A nanobody against an OmpA-like domain from Pseudomonadota

The target is an OmpA-like domain-containing protein from Pseudomonadota, and the sequence used may be a single domain of it. Domains of this family typically bind the peptidoglycan of the bacterial cell wall.

Target sequence: MTPTGRTRIDNTLAELKSSGIRLRSISIVGHTDPIGSLEFNQRLSVARANSVRDYLVAQGVPANIIQTEGRGPSELKVTEADCRAQGKAKNRTALIACYEPNRRVDIRAAGEQGG

The binder is a nanobody of 115 residues, a single antibody domain that usually meets its target through three loops, CDR1, CDR2 and CDR3. Residues are numbered sequentially along each chain, not by an antibody scheme.

Starting design: EVQLVESGGGLVQAGESLRLSCAASGSISGILDMGWYRQPPGKQREGVAAIMFLGGTLYAESVKGRFAISKANAKNTVYLQMNSLRPEDTAVYYCKVVRGSSSYWGQGTQVTVSS

Here is the predicted structure of the unmutated complex.
């Protein structure tokens, strides 16, 4: 968990608390770029999601509403084809840099208005 | 920007040990995870080991039980202890640091294991 990432999560939690929304579930999905083996990337994506879950629990979020999942490189935001179309796949280094948006954790929260 | 300095590579005999280190400097707050990848001759770069900000580790199956990843937070340094080295461990080893959604790579250090 990075300080920038933790700050964004903290801001989201504060906004949800002030809005009167009761959280019913939080889904955390880790992702990777396609560099490396599928098996390693699957496990890395799970580890990233779990690290975010552990941070949220430390911040007071009940563990029983949090689900984590890793999807490895199966849901790319930027594909190799996208990178080639942008002229960003001329060599391995350029392609690796172009894949950066894929290295992410997605957080989806659901709740209901309440008091 | 994060700058990475790798060291510890070299030529060794099968069965021997090496310890790689990777020191991170620059804008190092917010590191999410650190790890090691390797590129064997003629092959794609593959994941070897990673350590999460909160300390969780993972390993490629081919190195589990032989390699150990660790970090020294005060030095922003990650280590890879490589025991029981085999000729198939021969590769250029790259340090990787993930900060937010950005990743940074070292220049690589050669490890050669002779039979």
């Amino acid at each position: 968990m990075t300080p920038t990432g933790r700050t964004r999560i903290d801001n989201t939690l504060a906004e949800l608390k002030s809005s009167g929304i009761r959280l019913r579930s939080i889904s955390i999905v880790g992702h990777t770029d396609p560099i490396g083996s599928l098996e390693f990337n699957q496990r890395l994506s799970v580890a990233r999601a779990n690290s975010v879950r552990d941070y949220l629990v430390a911040q007071g979020v009940p563990a029983n509403i949090i689900q984590t999942e890793g999807r490895g490189p199966s849901e790319l935001k930027v594909t190799e084809a996208d990178c080639r179309a942008q002229g960003k796949a001329k060599n391995r280094t350029a392609l690796i840099a172009c894949y950066e948006p894929n290295r992410r954790v997605d957080i989806r929260a659901a709740g209901e208005q309440g008091g | 920007e994060v700058q990475l300095v790798e060291s510890g590579g070299g030529l060794v005999q099968a069965g021997e040990s090496l310890r790689l280190s990777c020191a991170a400097s620059g804008s190092i707050s917010g590191i999410l995870d650190m790890g090691w990848y390797r590129q064997p001759p003629g092959k794609q770069r593959e994941g070897v080991a990673a350590i999460m900000f909160l300390g969780g580790t993972l390993y490629a199956e081919s190195v589990k039980g032989r390699f150990a990843i660790s970090k020294a937070n005060a030095k922003n340094t990650v280590y890879l202890q490589m025991n029981s080295l085999r000729p198939e461990d021969t590769a250029v080893y790259y340090c990787k640091v993930v900060r937010g959604s950005s990743s940074y790579w070292g220049q690589g250090t050669q490890v050669t294991v002779s039979s």

The structures described here are models, and every statement about binding is a prediction computed from them, not a measurement. The starting design has no reliably placed complex with the target, so it is not possible to say which of its residues touch what. In the account below, each variant is compared with the working design, meaning the best one so far, and a mutation is carried forward only where the text says so.

The first variant combines L to R at position 58, in CDR2, with K to N at position 96, at the start of CDR3. Neither original residue has a dependable contact to describe. When the pair is modeled, the complex with the target is predicted to be destabilized, and the starting design stays in place. The new R58 and N96 have no trustworthy placement either, so the contacts offer no explanation, and the two effects cannot be separated.

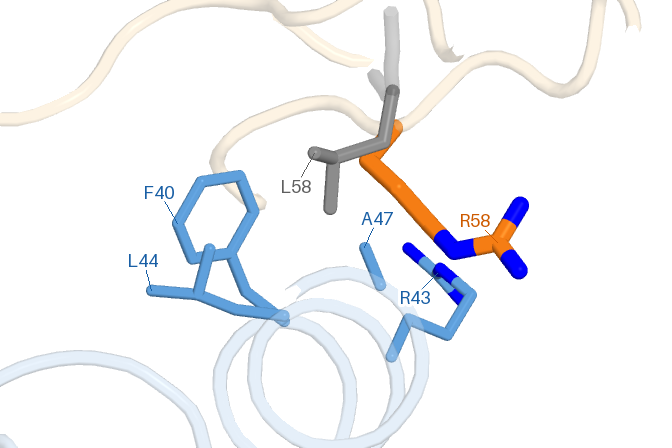
L58R, with L58 in gray, R58 in orange and the target's F40, R43, L44 and A47 in blue. Here and below, any dashes link polar atoms that lie close in one sampled model; only those that persist from model to model count as bonds in the text.

The next variant pairs G to F at position 30, in CDR1, with V to L at position 98, in CDR3. Again, the old residues have no dependable contacts. Predicted affinity for the target after the double mutation is improved, and both changes are carried forward. In the model, F30 now rests against the target's P3, and L98 lies against the target's R103. A likely reason is that both new side chains are larger and offer more nonpolar surface, though the pair was only tested together.

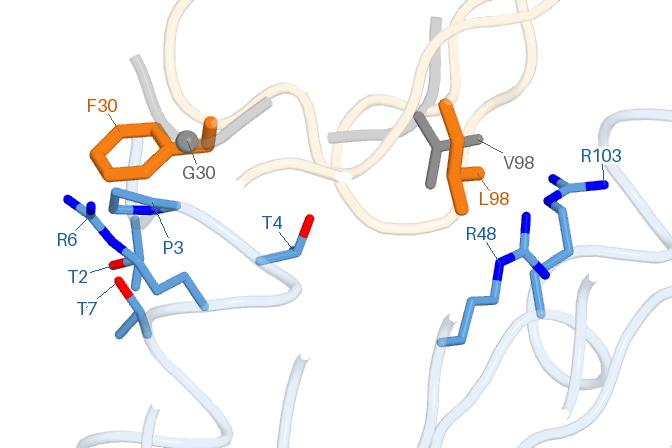
G30F and V98L, shown with the target's T2, P3, T4, R6, T7, R48 and R103.

At position 33 in CDR1, the mutation is D to S. In the working design, D33 forms a salt bridge with the target's R48. Of the two, the better predicted binder is the working design, by a large margin, and D33 is kept. S33 has no reliably modeled contact. Serine carries no charge, so it cannot replace the salt bridge, and that probably accounts for much of the loss.

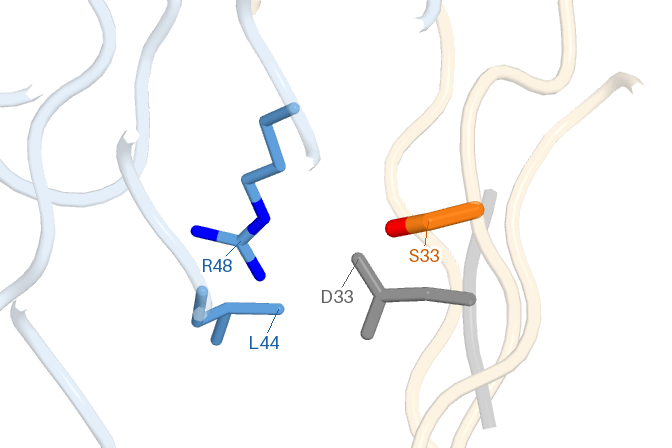
D33S, shown with the target's L44 and R48.

In CDR2, the mutation is L to V at position 54. The binder's L54 sits against the target's D54 and Y55. The computed annotation for this change is affinity-reducing, so leucine stays. V54 has no dependable placement against the target. Valine is the smaller side chain and may fill this spot less well, but the model does not show that directly.

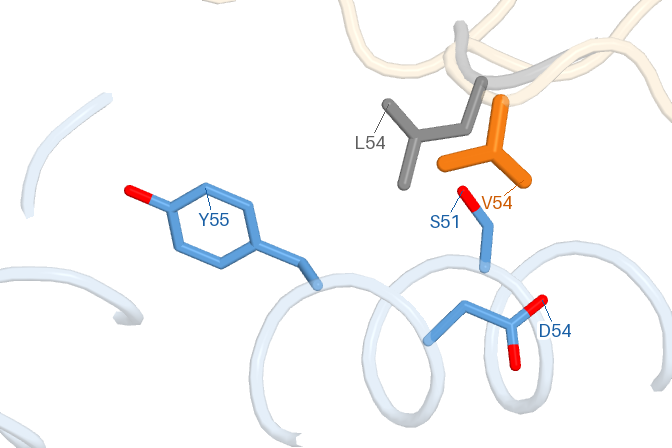
L54V, shown with the target's S51, D54 and Y55.

Position 99, in CDR3, changes from R to L. R99 has no lasting contact with the target in the working design. The thing to know about R to L at position 99 is that it is predicted to strengthen the interaction with the target, and it is carried forward. L99 makes no lasting contact of its own. Elsewhere, the binder's R45 comes to lie against the target's I96 and the backbone of S103 hydrogen-bonds to the target's E100, while contacts from L54, S101 and W105 are lost. This mixed exchange does not clearly explain the gain.

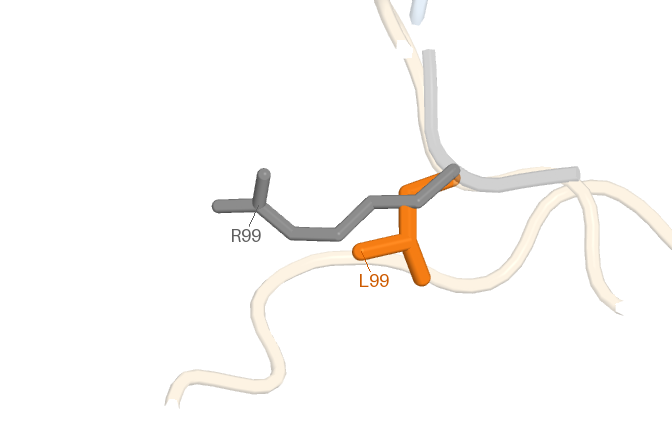
R99L, with the old binder laid onto the new pose and no target residue close enough to be drawn.

The mutation at position 96 is K to D, at the start of CDR3. K96 sits close to the target's R48, positive charge near positive charge. In terms of predicted binding, the variant is a large improvement over the working design, and D96 is carried forward. It forms a salt bridge with the target's R103, while F53 gives up its contact with the target's S51. The likely reason is charge: a negative side chain suits a surface that presents arginines, where lysine would be repelled.

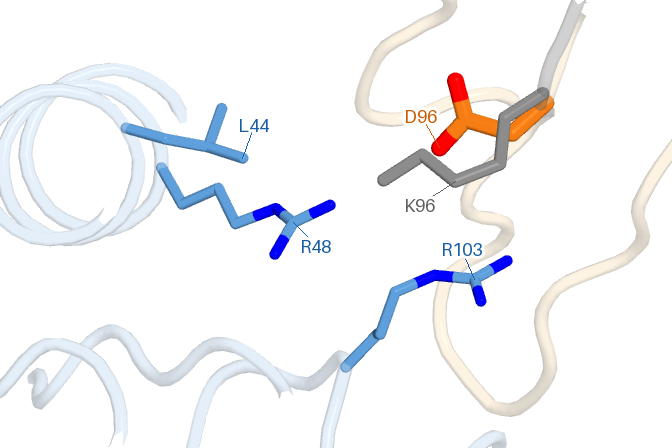
K96D, shown with the target's L44, R48 and R103.

This variant combines L to M at position 32, in CDR1, with S to G at position 101, in CDR3. L32 lies against the target's S51, V52 and V105, and S101 makes only a marginal contact with the target's R6. When the pair is modeled, the complex is predicted to be essentially unaffected, and the working design is retained. M32 keeps V105 but not the other two contacts, and G101 has no lasting contact. Methionine is also nonpolar, which may be why it is tolerated, although the pairing leaves open whether one change offsets the other.

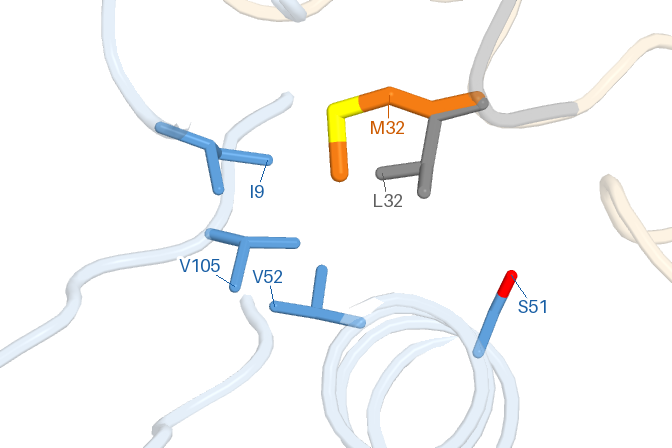
L32M, shown with the target's I9, S51, V52 and V105.

Position 53, in CDR2, changes from F to L. F53 lies against the target's Y55. Predicted affinity after this mutation is about unchanged, and phenylalanine is kept. L53 still rests on Y55, while F30 loses its contact with the target's T7. Either nonpolar side chain seems able to cover the tyrosine.

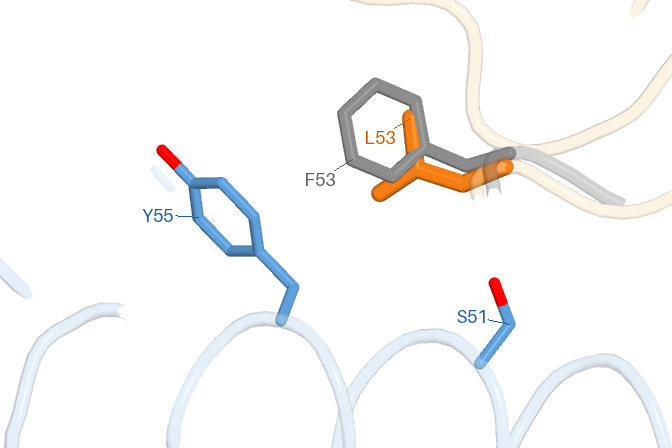
F53L, shown with the target's S51 and Y55.

Position 58 comes up again, this time as L to Q alone. With the complex now placed, L58 can be seen against the target's F40, R43 and L44. Of the two, the better predicted binder is clearly the working design, and L58 stays. Q58 has no reliably modeled contact. Glutamine is polar, and a probable cause is that it makes a poor partner for the nonpolar side chains of F40 and L44.

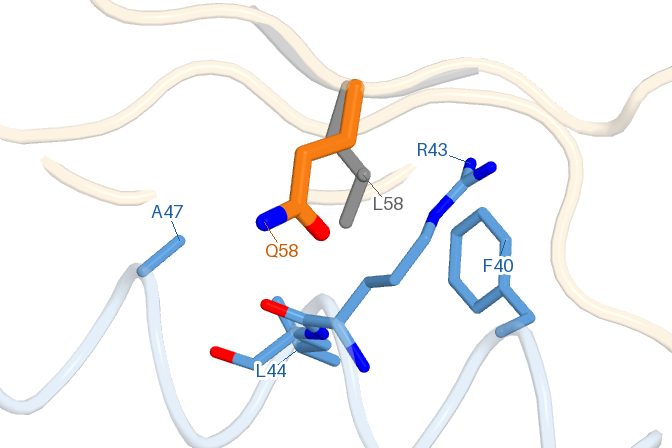
L58Q, with the variant laid onto the earlier design's pose beside the target's F40, R43, L44 and A47.

Two mutations come together here: L to K at position 32, in CDR1, and M to Y at position 52, in CDR2. L32 touches the target's S51, V52 and V105, and M52 touches its A47 and S51. The computed annotation for the pair is strongly affinity-reducing, and neither change is kept. Both new residues lack a dependable placement. A charged lysine is likely to sit badly against the valines, but the share owed to Y52 cannot be told apart.

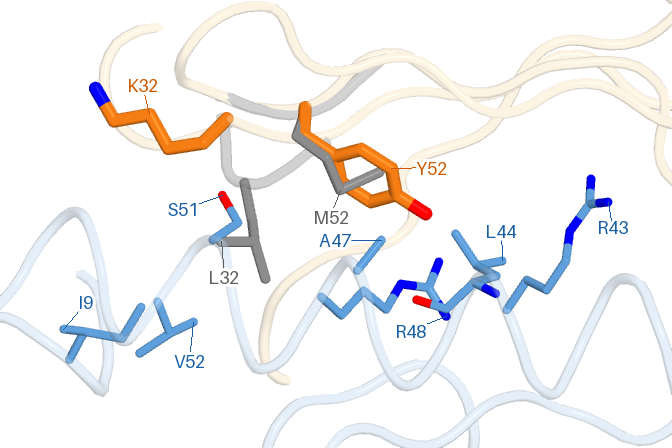
L32K and M52Y, with the variant laid onto the earlier design's pose beside the target's I9, R43, L44, A47, R48, S51 and V52.

Position 54, in CDR2, is revisited with L to D. The binder's L54 now rests against the target's D54 alone. The thing to know about L to D here is that it is predicted to leave the interaction about as it was, and leucine is retained. The new aspartate sits near the target's own D54, negative beside negative. That would ordinarily be unfavorable, so the contacts do not explain why the prediction shows no cost.

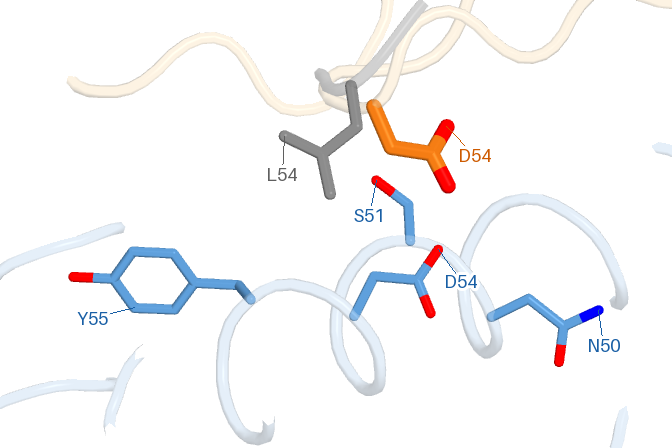
L54D, shown with the target's N50, S51, D54 and Y55.

In CDR3, the mutation is G to S at position 100. G100 makes only slight contact with the target's T7 and R8. In terms of predicted binding, the variant is neither a clear gain nor a clear loss relative to the working design, which stays as it was. S100 reaches the target's I9, and F53 regains S51, but L32 loses V52. These small gains and losses may simply balance.

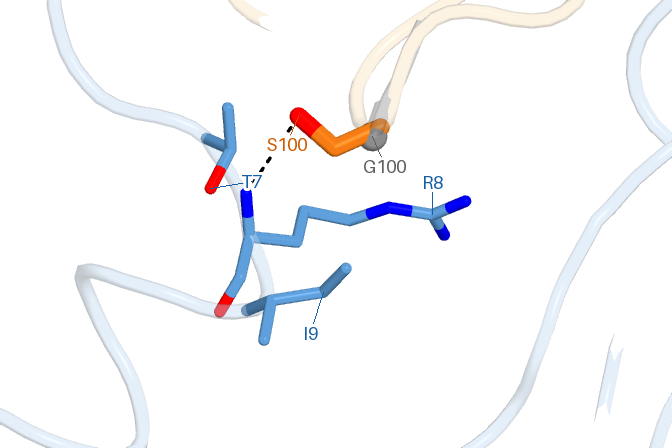
G100S, shown with the target's T7, R8 and I9.

At position 32 in CDR1, the mutation is now L to E, on its own. L32 still has the target's S51, V52 and V105 around it. When this variant is modeled, the complex is predicted to be strongly destabilized, and leucine stays. E32 finds new partners, with a hydrogen bond to the target's T4 and a salt bridge with its R6, but the whole pose shifts and the salt bridge between D33 and the target's R48 is lost. A charged side chain probably does not suit the nonpolar spot that leucine occupied.

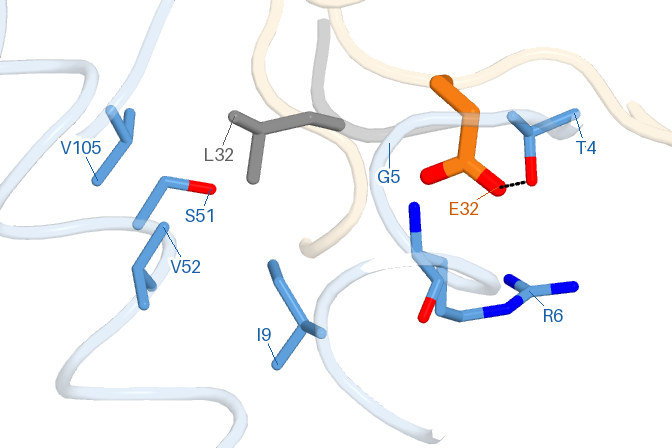
L32E, shown with the target's T4, G5, R6, I9, S51, V52 and V105.

At position 103, late in CDR3, the mutation is S to K. S103 is well connected: its backbone hydrogen-bonds to the target's E100, and its side chain hydrogen-bonds to E100 and R103. Predicted affinity for the target is much reduced, and serine is kept. K103 lies against R103 but has lost the hydrogen bonds, and F30 no longer touches T7 or Y55. Placing a positive side chain against an arginine is a likely part of the problem.

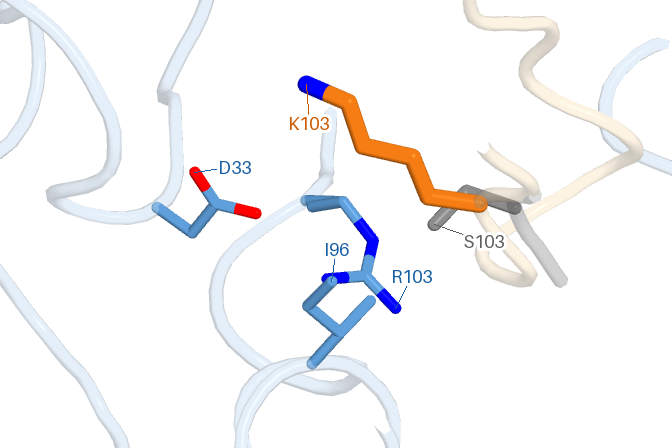
S103K, with the old binder laid onto the new pose beside the target's D33, I96 and R103.

The same position is also changed from S to L. The starting contacts are those just described, with the target's E100 and R103. Of the two, the better predicted binder is the working design, again by a wide margin, so S103 remains. L103 has no dependable placement. Leucine's side chain cannot hydrogen-bond, which probably matters between two charged residues.

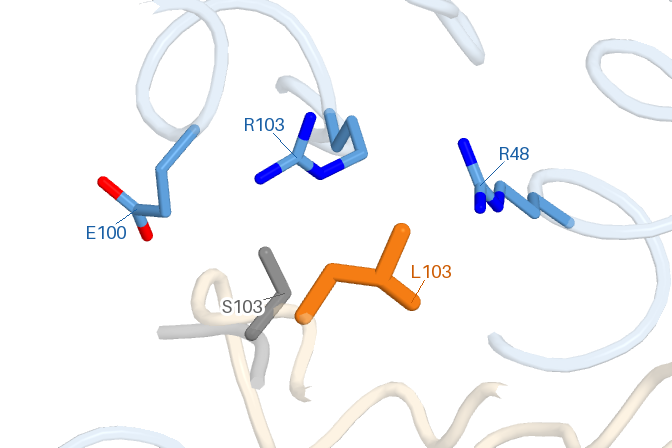
S103L, shown with the target's R48, E100 and R103.

The next variant joins V to T at position 97 with S to G at position 103, both in CDR3. V97 makes only a marginal contact with the target's R103, while S103 holds E100 and R103 as before. The computed annotation for the pair is strongly affinity-reducing, and the working design stands. T97 has no lasting contact. G103 keeps the backbone hydrogen bond to E100 but has no side chain to make the others, a plausible source of the loss, though V97T may contribute.

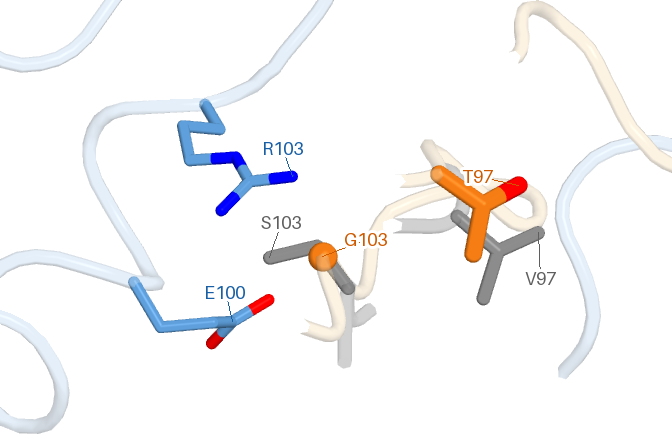
S103G and V97T, shown with the target's E100 and R103.

That leaves the design carrying G30F, V98L, R99L and K96D as the best overall, predicted to bind far better than the starting design and, unlike it, with a confidently modeled interface.

Final design: EVQLVESGGGLVQAGESLRLSCAASGSISFILDMGWYRQPPGKQREGVAAIMFLGGTLYAESVKGRFAISKANAKNTVYLQMNSLRPEDTAVYYCDVLLGSSSYWGQGTQVTVSS

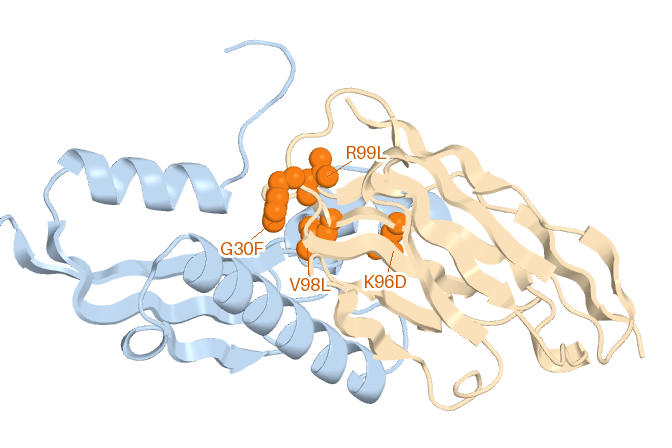
The whole final complex, with the target in pale blue, the binder in pale orange and the side chains that differ from the start as orange spheres.

What the predictions favor against this target is a nonpolar center flanked by well-placed charges. Two aspartates carry the charged part. D33 pairs with the target's R48, and its replacement by serine is predicted to be very costly. D96 pairs with R103, and its arrival in place of lysine brings a large predicted gain. Negative side chains suit these two places, and positive ones near the arginines are best avoided.

The nonpolar part rests mainly on L58 and L32. Position 58 calls for a nonpolar side chain against F40 and L44: glutamine alone is predicted to do great harm, and arginine did poorly in a pair. Position 32 also wants a nonpolar side chain, beside V52 and V105. Glutamate alone is strongly disfavored, lysine fared badly in a pair, and methionine was tolerated in another. M52 lies against A47 and S51, but its only replacement, tyrosine, came paired with L32K, so its own needs remain open.

Position 103 favors serine, small and able to hydrogen-bond with E100 and R103. Lysine and leucine are each predicted to be much worse, as is glycine when combined with V97T.

Other positions are more forgiving or less well understood. Position 53 accepts phenylalanine or leucine against Y55, and position 100 accepts glycine or serine. Position 54 resists a simple rule, since valine is predicted to hurt while aspartate is not. F30 and L98 helped as a pair, with no way to divide the credit, and L99 helps without touching the target. R45, Y59 and W105 also make contacts in the final model, but none was varied, so their importance is untested.